# Fitting an antibody to a bacterial protein's helices and loops

An aspartate sits on a loop just past the end of a helix, offering a negative charge to any approaching binder. It belongs to a nucleotidyltransferase substrate binding protein from Pasteurellaceae, the target of the antibody Fv followed here. Nothing was tested at the bench, so all structures and effects on binding are computed predictions.

Target sequence: MEQQDIRWKQRFENYQHAVAYLKDDVEKYADTDLDIIKKGIIQSFEIAHELAWKVMQDYLKYQGLLDANGPRNVTRIAFQYELIFEGHHWMEMLNSRNMTVHTYDAQILLKEFEKIVHIYLPLFLALEKRMMELWQKSLD

Starting antibody: VH: EVQLVESGGGLVQPGGSLRLSCAASGLNISEYRFRWVRQAPGKGLEWVSLISAEGRTYYADSVKGRFIISRHNSKNILYLQMNSLRAEDTAVYFCARVGFPQAFDVWGQGTAVTVSA VL: DIQLTQSPSFLSASVGDRVTITCRASQGIHLALAWYQQKPGRAPKLLIYAASILESGVPSRFSGSGSGTVFTLTISSLQPEDFATYYCQQDYSKTLTFGQGTKLEIK

Backbone model:
């Protein structure tokens, strides 16, 4: 039990560091006009999102949901089990990652950057709070 | 310890000018975003201006063309130059650090501006 | 602009009471809502950001909830230092707006 419980908690600590890094950058640069800074924050978002869905996967599998595989399916199950709220915006994050990899358009880049600042990072913080509550309950 | 301390408020006649200062300690102002926010007597809060970490400036419509936000990085001071003052500009003016994503996590104590004939 | 309407505008309560303040946005703002406490003659103090996340150093008796257009601030057991005016603020658009405030007074 303790050994299986350790996997999602270790992933969660990495998630916390990635979210803190992204949050610090957004606190400084949310209003930036510099595309190089926007691209850096988008990359930090992609790292945090990868960790987010993997934390959710590890936790769901620890709870016995062994079919929680792949980021889209993990997101759907996480929403169903109330690990996250705003399921449609969580799903939109997968589209945002695909668009930033393939974009040659500065206006698309700006729109995705603003989604990270105003929508996605708040959702990462909400997940962080939820996972901290679950961590605390596991100690009881 | 991070602190913001405003100064420069006072009584001024309509059409007059004032310059407010916001002295920062415990942080480098060039690394953060800051806003001026005001509160008229007995009223709520209203944003006034924003300066980004890159130094770009933004203004509420009510003050555009009359107010100028700026900073002096080596002195670690933010300024608000207020020109063509009107009675409706009467308020306590706060400087505030913009945290995540646009919430104000550090506030000064405010400086009062009264515009009266 | 996104308008925020708080209810009630005025609330009278006793120490130990549970208090709930509601903030309604004129359009969906997802989780982009902050709550502030302001005492007379002082600057506002950030309590909650991203609708539900407590700012560091804020007592656990404060909590926030909601998403989209309706948000609540709850104080689970009022303390003497909690009598103040409370403001919500949306940060979804660059044109930031605040609610009109809720004054919480001793009964």
């Amino acid at each position: 039990m303790e050994q299986q419980d350790i996997r999602w908690k270790q992933r969660f600590e990495n998630y916390q560091h990635a979210v803190a890094y992204l949050k610090d950058d957004v606190e400084k640069y949310a209003d930036t006009d510099l595309d190089i800074i926007k691209k850096g924050i988008i990359q930090s978002f992609e790292i945090a999102h990868e960790l987010a869905w993997k934390v959710m996967q590890d936790y769901l599998k620890y709870q016995g949901l062994l079919d929680a595989n792949g980021p889209r399916n993990v997101t759907r199950i996480a929403f169903q089990y109330e690990l996250i709220f705003e399921g449609h915006h969580w799903m939109e994050m997968l589209n945002s990652r695909n668009m930033t990899v393939h974009t040659y358009d500065a206006q698309i880049l700006l729109k995705e950057f603003e989604k990270i600042v105003h929508i996605y990072l708040p959702l990462f913080l909400a997940l962080e709070k939820r996972m901290m509550e679950l961590w605390q309950k596991s100690l009881d | 310890e991070v602190q913001l301390v405003e100064s420069g408020g006072g009584l001024v006649q309509p059409g007059g000018s004032l310059r407010l200062s916001c002295a920062a300690s415990g942080l480098n102002i060039s690394e953060y975003r800051f806003r001026w926010v005001r509160q008229a007597p007995g009223k709520g809060l209203e944003w006034v201006s924003l300066i980004s970490a890159e130094g770009r400036t933004y203004y509420a419509d009510s003050v555009k063309g009359r107010f100028i936000i700026s900073r002096h990085n080596s002195k670690n001071i933010l300024y608000l130059q207020m020109n063509s003052l009107r009675a409706e500009d009467t308020a306590v003016y706060f400087c505030a650090r913009v945290g995540f994503p646009q919430a104000f996590d550090v506030w000064g104590q405010g400086t009062a501006v009264t515009v009266s004939a | 602009d996104i308008q925020l309407t708080q209810s009630p505008s005025f609330l009278s309560a006793s120490v130990g009471d549970r208090v709930t303040i509601t903030c309604r946005a004129s359009q969906g703002i997802h989780l982009a809502l902050a709550w502030y406490q302001q005492k007379p003659g002082r600057a506002p103090k950030l309590l909650i950001y991203a609708a539900s996340i407590l700012e560091s150093g804020v007592p656990s008796r404060f909590s926030g909830s909601g998403s989209g257009t309706v948000f609540t601030l709850t104080i689970s057991s009022l303390q003497p230092e909690d009598f103040a005016t409370y403001y919500c603020q949306q940060d979804y658009s660059k044109t930031l707006t605040f609610g009109q405030g809720t004054k919480l007074e001793i009964k």

Numbering runs sequentially along each chain, without an antibody scheme. Antibody residues carry VH or VL, and all others belong to the target. In the starting model, VH met that aspartate, D31, and the helix from K23 to Y29. CDR-H3 reached across to the helix from V117 to K129, where VL also rested. Each trial was compared with the baseline, the best design up to that point.

## The acidic loop and the helix before it

Trial 1, VH R33→W in CDR-H1, was strongly disfavored by the calculation. The arginine had formed a salt bridge with target D31, hydrogen-bonded to the backbone of E27 and lain against K28 and A30. The variant could not be placed reliably, so its contacts are unknown. A rigid, uncharged ring was probably a poor substitute for a flexible cation here.

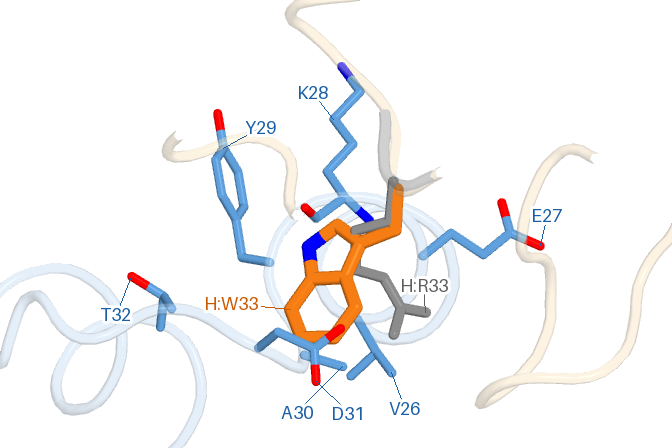
VH R33→W overlaid on the baseline pose near target E27, K28 and D31, with the old side chain gray, the new one orange and target residues blue. Only one of the repeated predictions is pictured each time, with dashes for its possible hydrogen bonds; the text counts only contacts that most of the models share.

In trial 2, VH R56→Q in CDR-H2 made little difference to the calculation. Arginine had paired with target D33, whereas glutamine found no lasting partner. That salt bridge apparently added little, as often happens when water competes for both charges. The baseline kept its arginine.

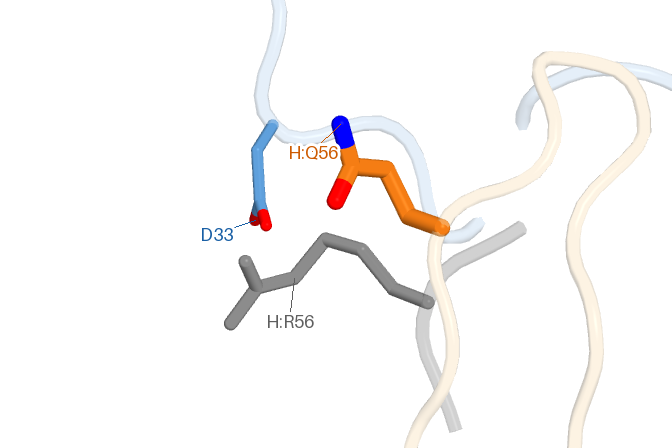
VH R56→Q beside target D33.

Trial 3 reversed a CDR-H1 charge with VH E31→R, which was neither favored nor disfavored. The glutamate had only grazed target K28, and the arginine formed a salt bridge with D24. The cost of ordering a long side chain may have offset the new pairing, and the mutation was not kept.

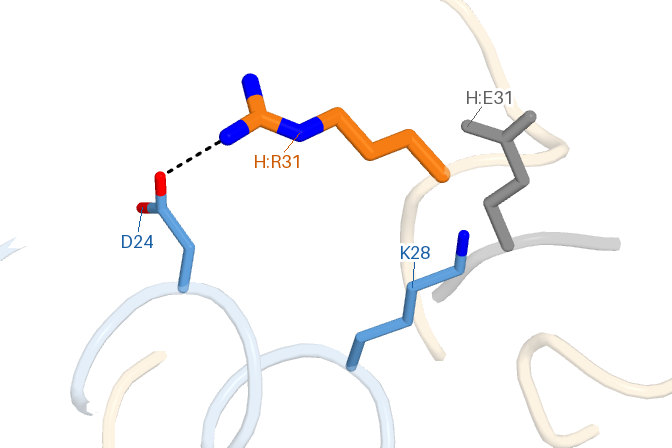
VH E31→R with target D24 and K28.

## CDR-H3 between the helices

Trial 4 introduced VH F100→W, and the calculation disfavored it. Phenylalanine had touched K23, V26 and E27 on one target helix and L121, P122 and L125 on the other. Tryptophan kept these neighbors except V26, suggesting that the larger ring fitted less comfortably between them.

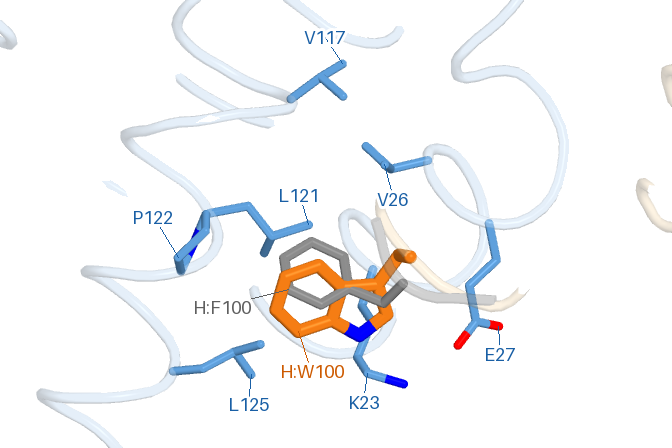
VH F100→W among target K23, V26, E27, L121, P122 and L125.

VH F100→G, in trial 5, was strongly favored and became the baseline. Glycine only brushed the surface that the ring had covered, while neighboring VH P101 gained packing against target K23. A tally of contacts would not explain this result. Possibly the ring had held the loop in an awkward position, and glycine's small size and backbone freedom let it settle.

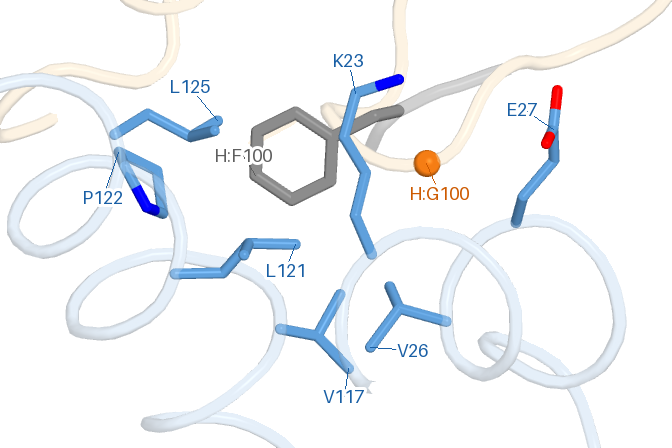
VH F100→G with target K23, V26, E27 and L121.

## The CDR-L1 and CDR-H2 flanks

Trial 6 made VL H30→N in CDR-L1, a change the calculation disfavored. Histidine had hydrogen-bonded to target H89 and rested against I119. Asparagine stayed near both but bonded to the I119 backbone instead. VL Y92 gained a backbone hydrogen bond to target H118, while VL L31 lost its packing on F85. The new bonds seemingly did not repay those losses.

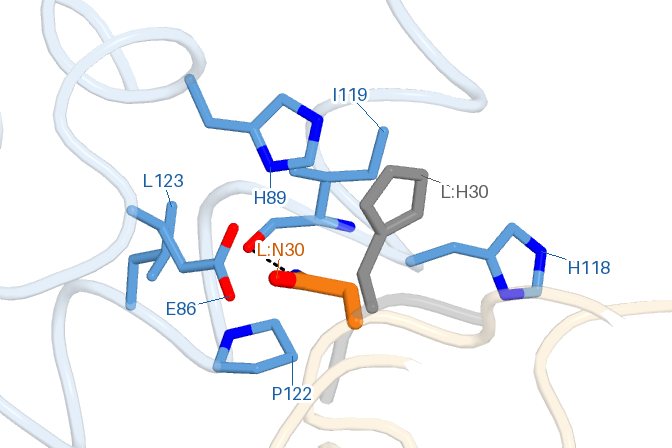
VL H30→N near target H89, H118 and I119.

In trial 7, VH A53→T in CDR-H2 was favored, and it joined VH G100 in the baseline. Alanine had scarcely reached target K28 and Y29. Threonine hydrogen-bonded to the K28 backbone and packed against Y29, and VH R33 gained a bond to the V26 backbone. Helix ends often leave carbonyls without partners, which may be why a small hydroxyl-bearing residue suited this spot.

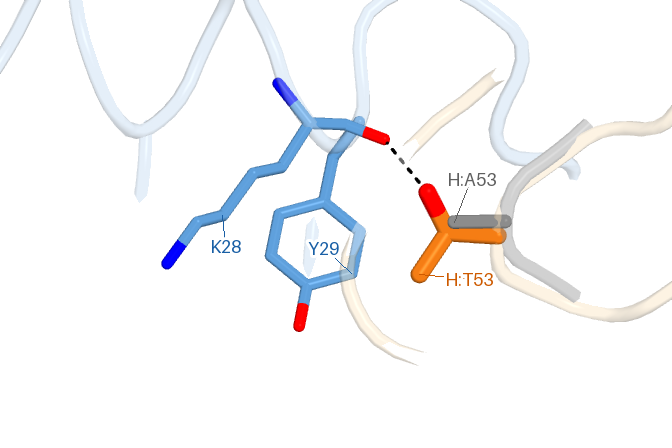
VH A53→T beside target K28 and Y29.

## Along the helix from V117 to K129

VH Q102→L, the CDR-H3 mutation of trial 8, was disfavored. Glutamine had made only glancing contact with target V26, A30, V117 and H118. Leucine packed against V117, but VH R33 lost its bond to the V26 backbone. The local hydrophobic gain may have come at the expense of the neighboring loop's fit.

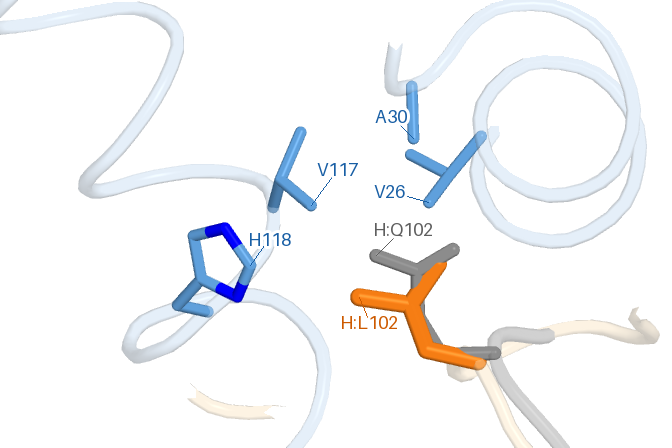
VH Q102→L among target V26, A30, V117 and H118.

Trial 9 placed VL L31→Y in CDR-L1, and the calculation disfavored the swap. Leucine had sat on a nonpolar patch formed by target F85, P122 and L123. Tyrosine retained that patch and hydrogen-bonded to E86, while VL K94 gained contact with target D31. However, VL H30 lost the bond to E86 that it made in this baseline, so tyrosine may merely have displaced an existing partner while adding bulk.

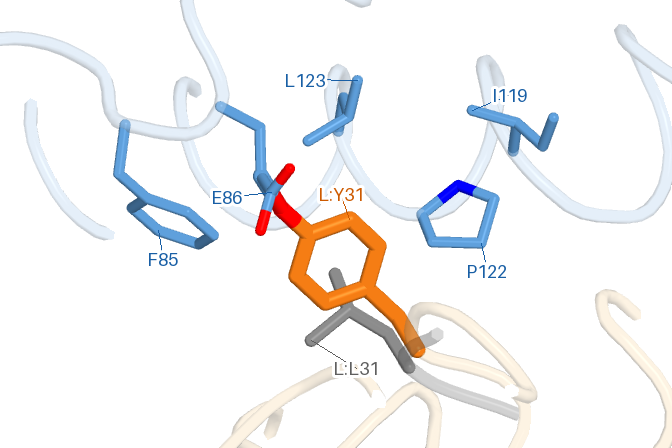
VL L31→Y with target F85, E86, P122 and L123.

With VH G100→Y, trial 10 produced a design that was disfavored. In the baseline, the glycine backbone now hydrogen-bonded to target E27. Tyrosine gave up that bond, packed across both helices and bonded to the V117 backbone. Elsewhere some contacts formed, but VL I53 parted from target K129. Like the other aromatics here, it touched much more than glycine yet fared worse, which suggests that the loop's seating mattered most.

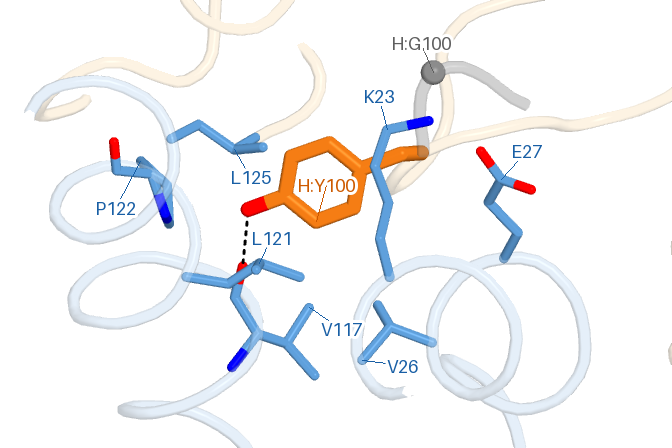
VH G100→Y amid target K23, E27, V117, L121 and L125.

## Facing D31

Trial 11, VH R33→S, was disfavored by the calculation. Serine still hydrogen-bonded to target D31 but lacked arginine's packing and its bonds to the V26 and E27 backbone. New salt bridges joined VH R35 to target D31 and VH E31 to target K28, while VL contacts fell away. Together with the tryptophan result, this suggests that arginine's reach and hydrogen bonding mattered along with its charge.

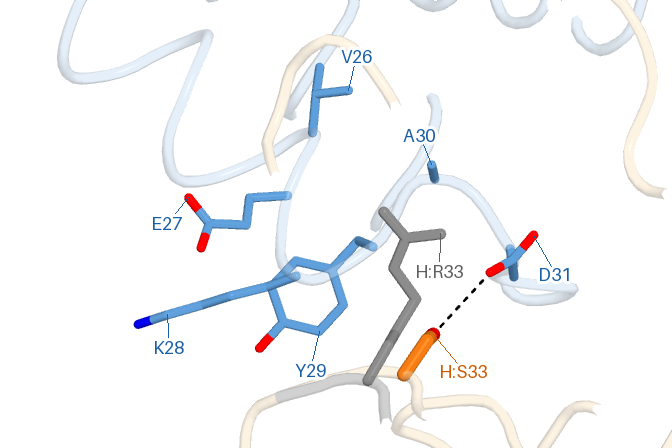
VH R33→S alongside the target stretch from V26 to D31.

In trial 12 the mutation was VH L50→P in CDR-H2, which the calculation disfavored. Leucine had only skimmed target D31, and proline made no consistent contact. Nearby, VH T53 lost its packing against target Y29. Proline restricts the backbone and removes an amide hydrogen, so it may have distorted the strand supporting this loop.

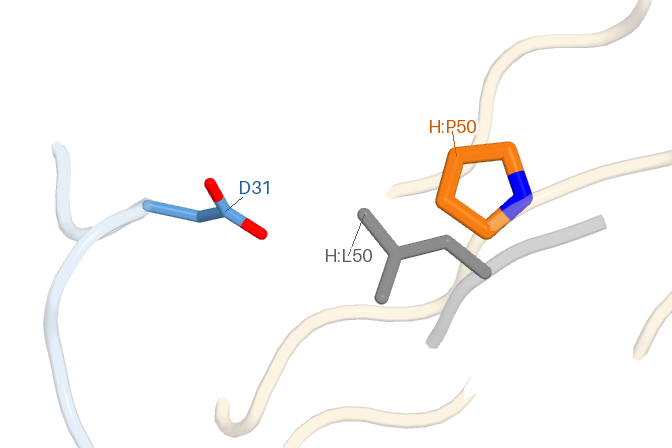
VH L50→P near target D31.

## The charged face from K23 to K28

VH G100→K was strongly disfavored in trial 13. Glycine's backbone bond to target E27 disappeared, and lysine only grazed K23 and E27 without forming a salt bridge. Although VH T53 and VH Q102 gained contacts, VH R33 lost its bond to target V26 and VL Y49 left K23. Lysine probably brought back bulk without the packing of a ring, and its charge may have been unwelcome beside K23.

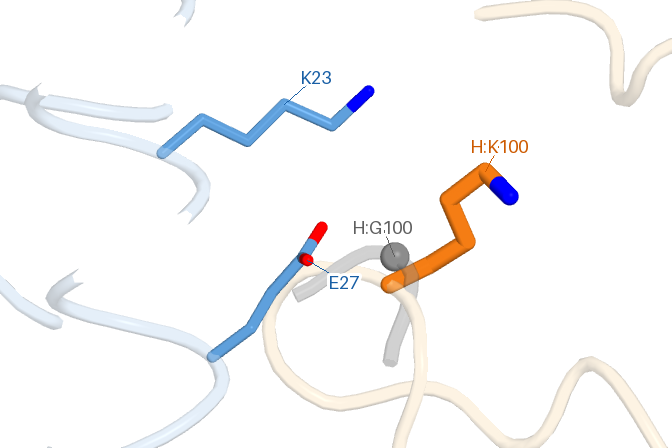
VH G100→K with target K23 and E27.

Trial 14, VH Y32→W in CDR-H1, came out about level with the baseline and was not carried forward. Both rings lay against target K28. An aromatic face can cover a lysine's hydrocarbon stem, and either ring appeared adequate for that.

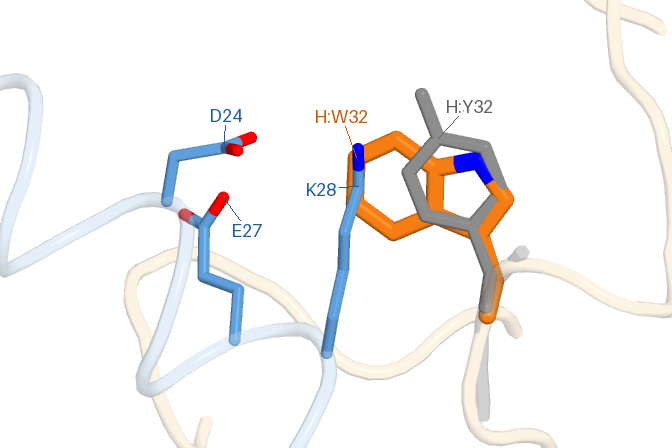
VH Y32→W near target D24, E27 and K28.

## The loops bearing F85 and D31

Trial 15 exchanged isomers with VL L31→I, and the result was disfavored. Isoleucine kept leucine's contacts with target F85, P122 and L123 and added E86. VL H30 switched its hydrogen bond from E86 to H89, and VL S67 bonded to E86. Farther off, VH R33 lost its V26 bond and VL Y49 its K23 packing. Branching closer to the backbone may have shifted the whole antibody.

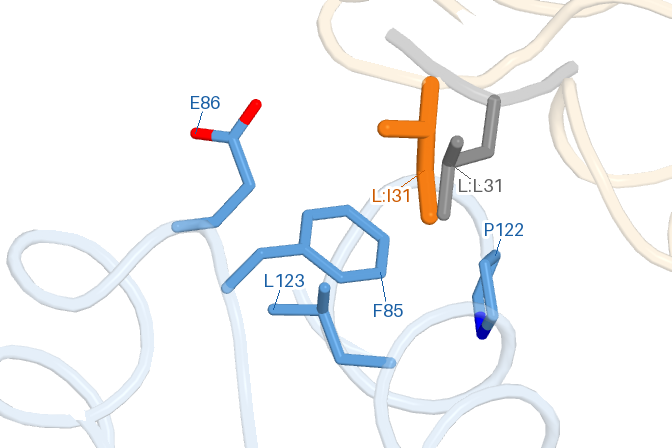
VL L31→I among target F85, E86, P122 and L123.

In trial 16, VH S52→I in CDR-H2 was disfavored by the calculation. Serine had hardly touched target D31, whereas isoleucine pressed against it. VH E31 also gained a salt bridge with target K28, and VH E54 reached L34. Covering a carboxylate with hydrocarbon displaces water without replacing its hydrogen bonds, a cost that may have outweighed these additions.

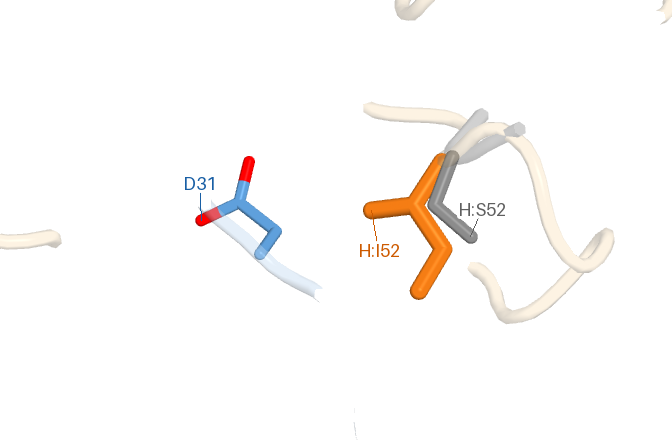
VH S52→I beside target D31.

## The whole interface

The best design was the one from trial 7, carrying VH A53→T/F100→G. The calculation strongly favored it over the starting antibody, and its interface was predicted with confidence.

Final antibody: VH: EVQLVESGGGLVQPGGSLRLSCAASGLNISEYRFRWVRQAPGKGLEWVSLISTEGRTYYADSVKGRFIISRHNSKNILYLQMNSLRAEDTAVYFCARVGGPQAFDVWGQGTAVTVSA VL: DIQLTQSPSFLSASVGDRVTITCRASQGIHLALAWYQQKPGRAPKLLIYAASILESGVPSRFSGSGSGTVFTLTISSLQPEDFATYYCQQDYSKTLTFGQGTKLEIK

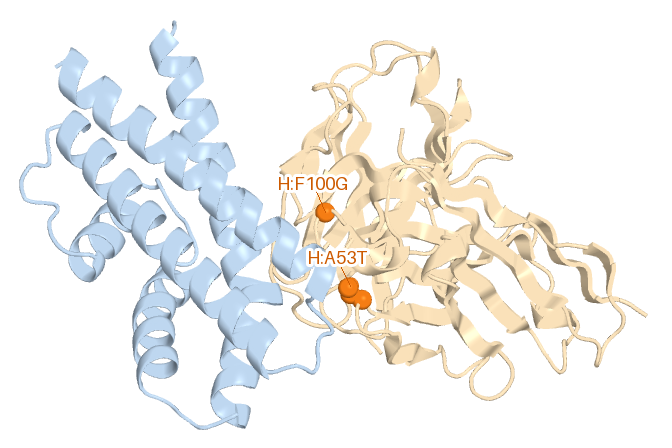
The final complex, with the target pale blue, the antibody pale orange and the changes from VH A53→T/F100→G marked by orange spheres.

Around target D31, the predictions favored polar side chains able to reach the backbone at the helix end. Arginine at VH 33 paired with D31 while bonding to V26 and E27, and threonine at VH 53 bonded to K28 and packed against Y29. Between the helices they favored glycine at VH 100, leaving VH P101 to pack against target K23, V26, E27 and L121. On the VL side, histidine at 30 near target E86 and I119, and leucine at 31 on F85, P122 and L123, were preferred to the replacements tried.

The calculation was indifferent to the swaps at VH 31, 32 and 56. It disfavored aromatics or lysine at VH 100, tryptophan or serine at VH 33, proline at VH 50, and the hydrophobic replacements at VH 52 and 102. Overall, the predictions favored a compact CDR-H3 tip and well-placed hydrogen bonds to the target backbone over added side-chain bulk.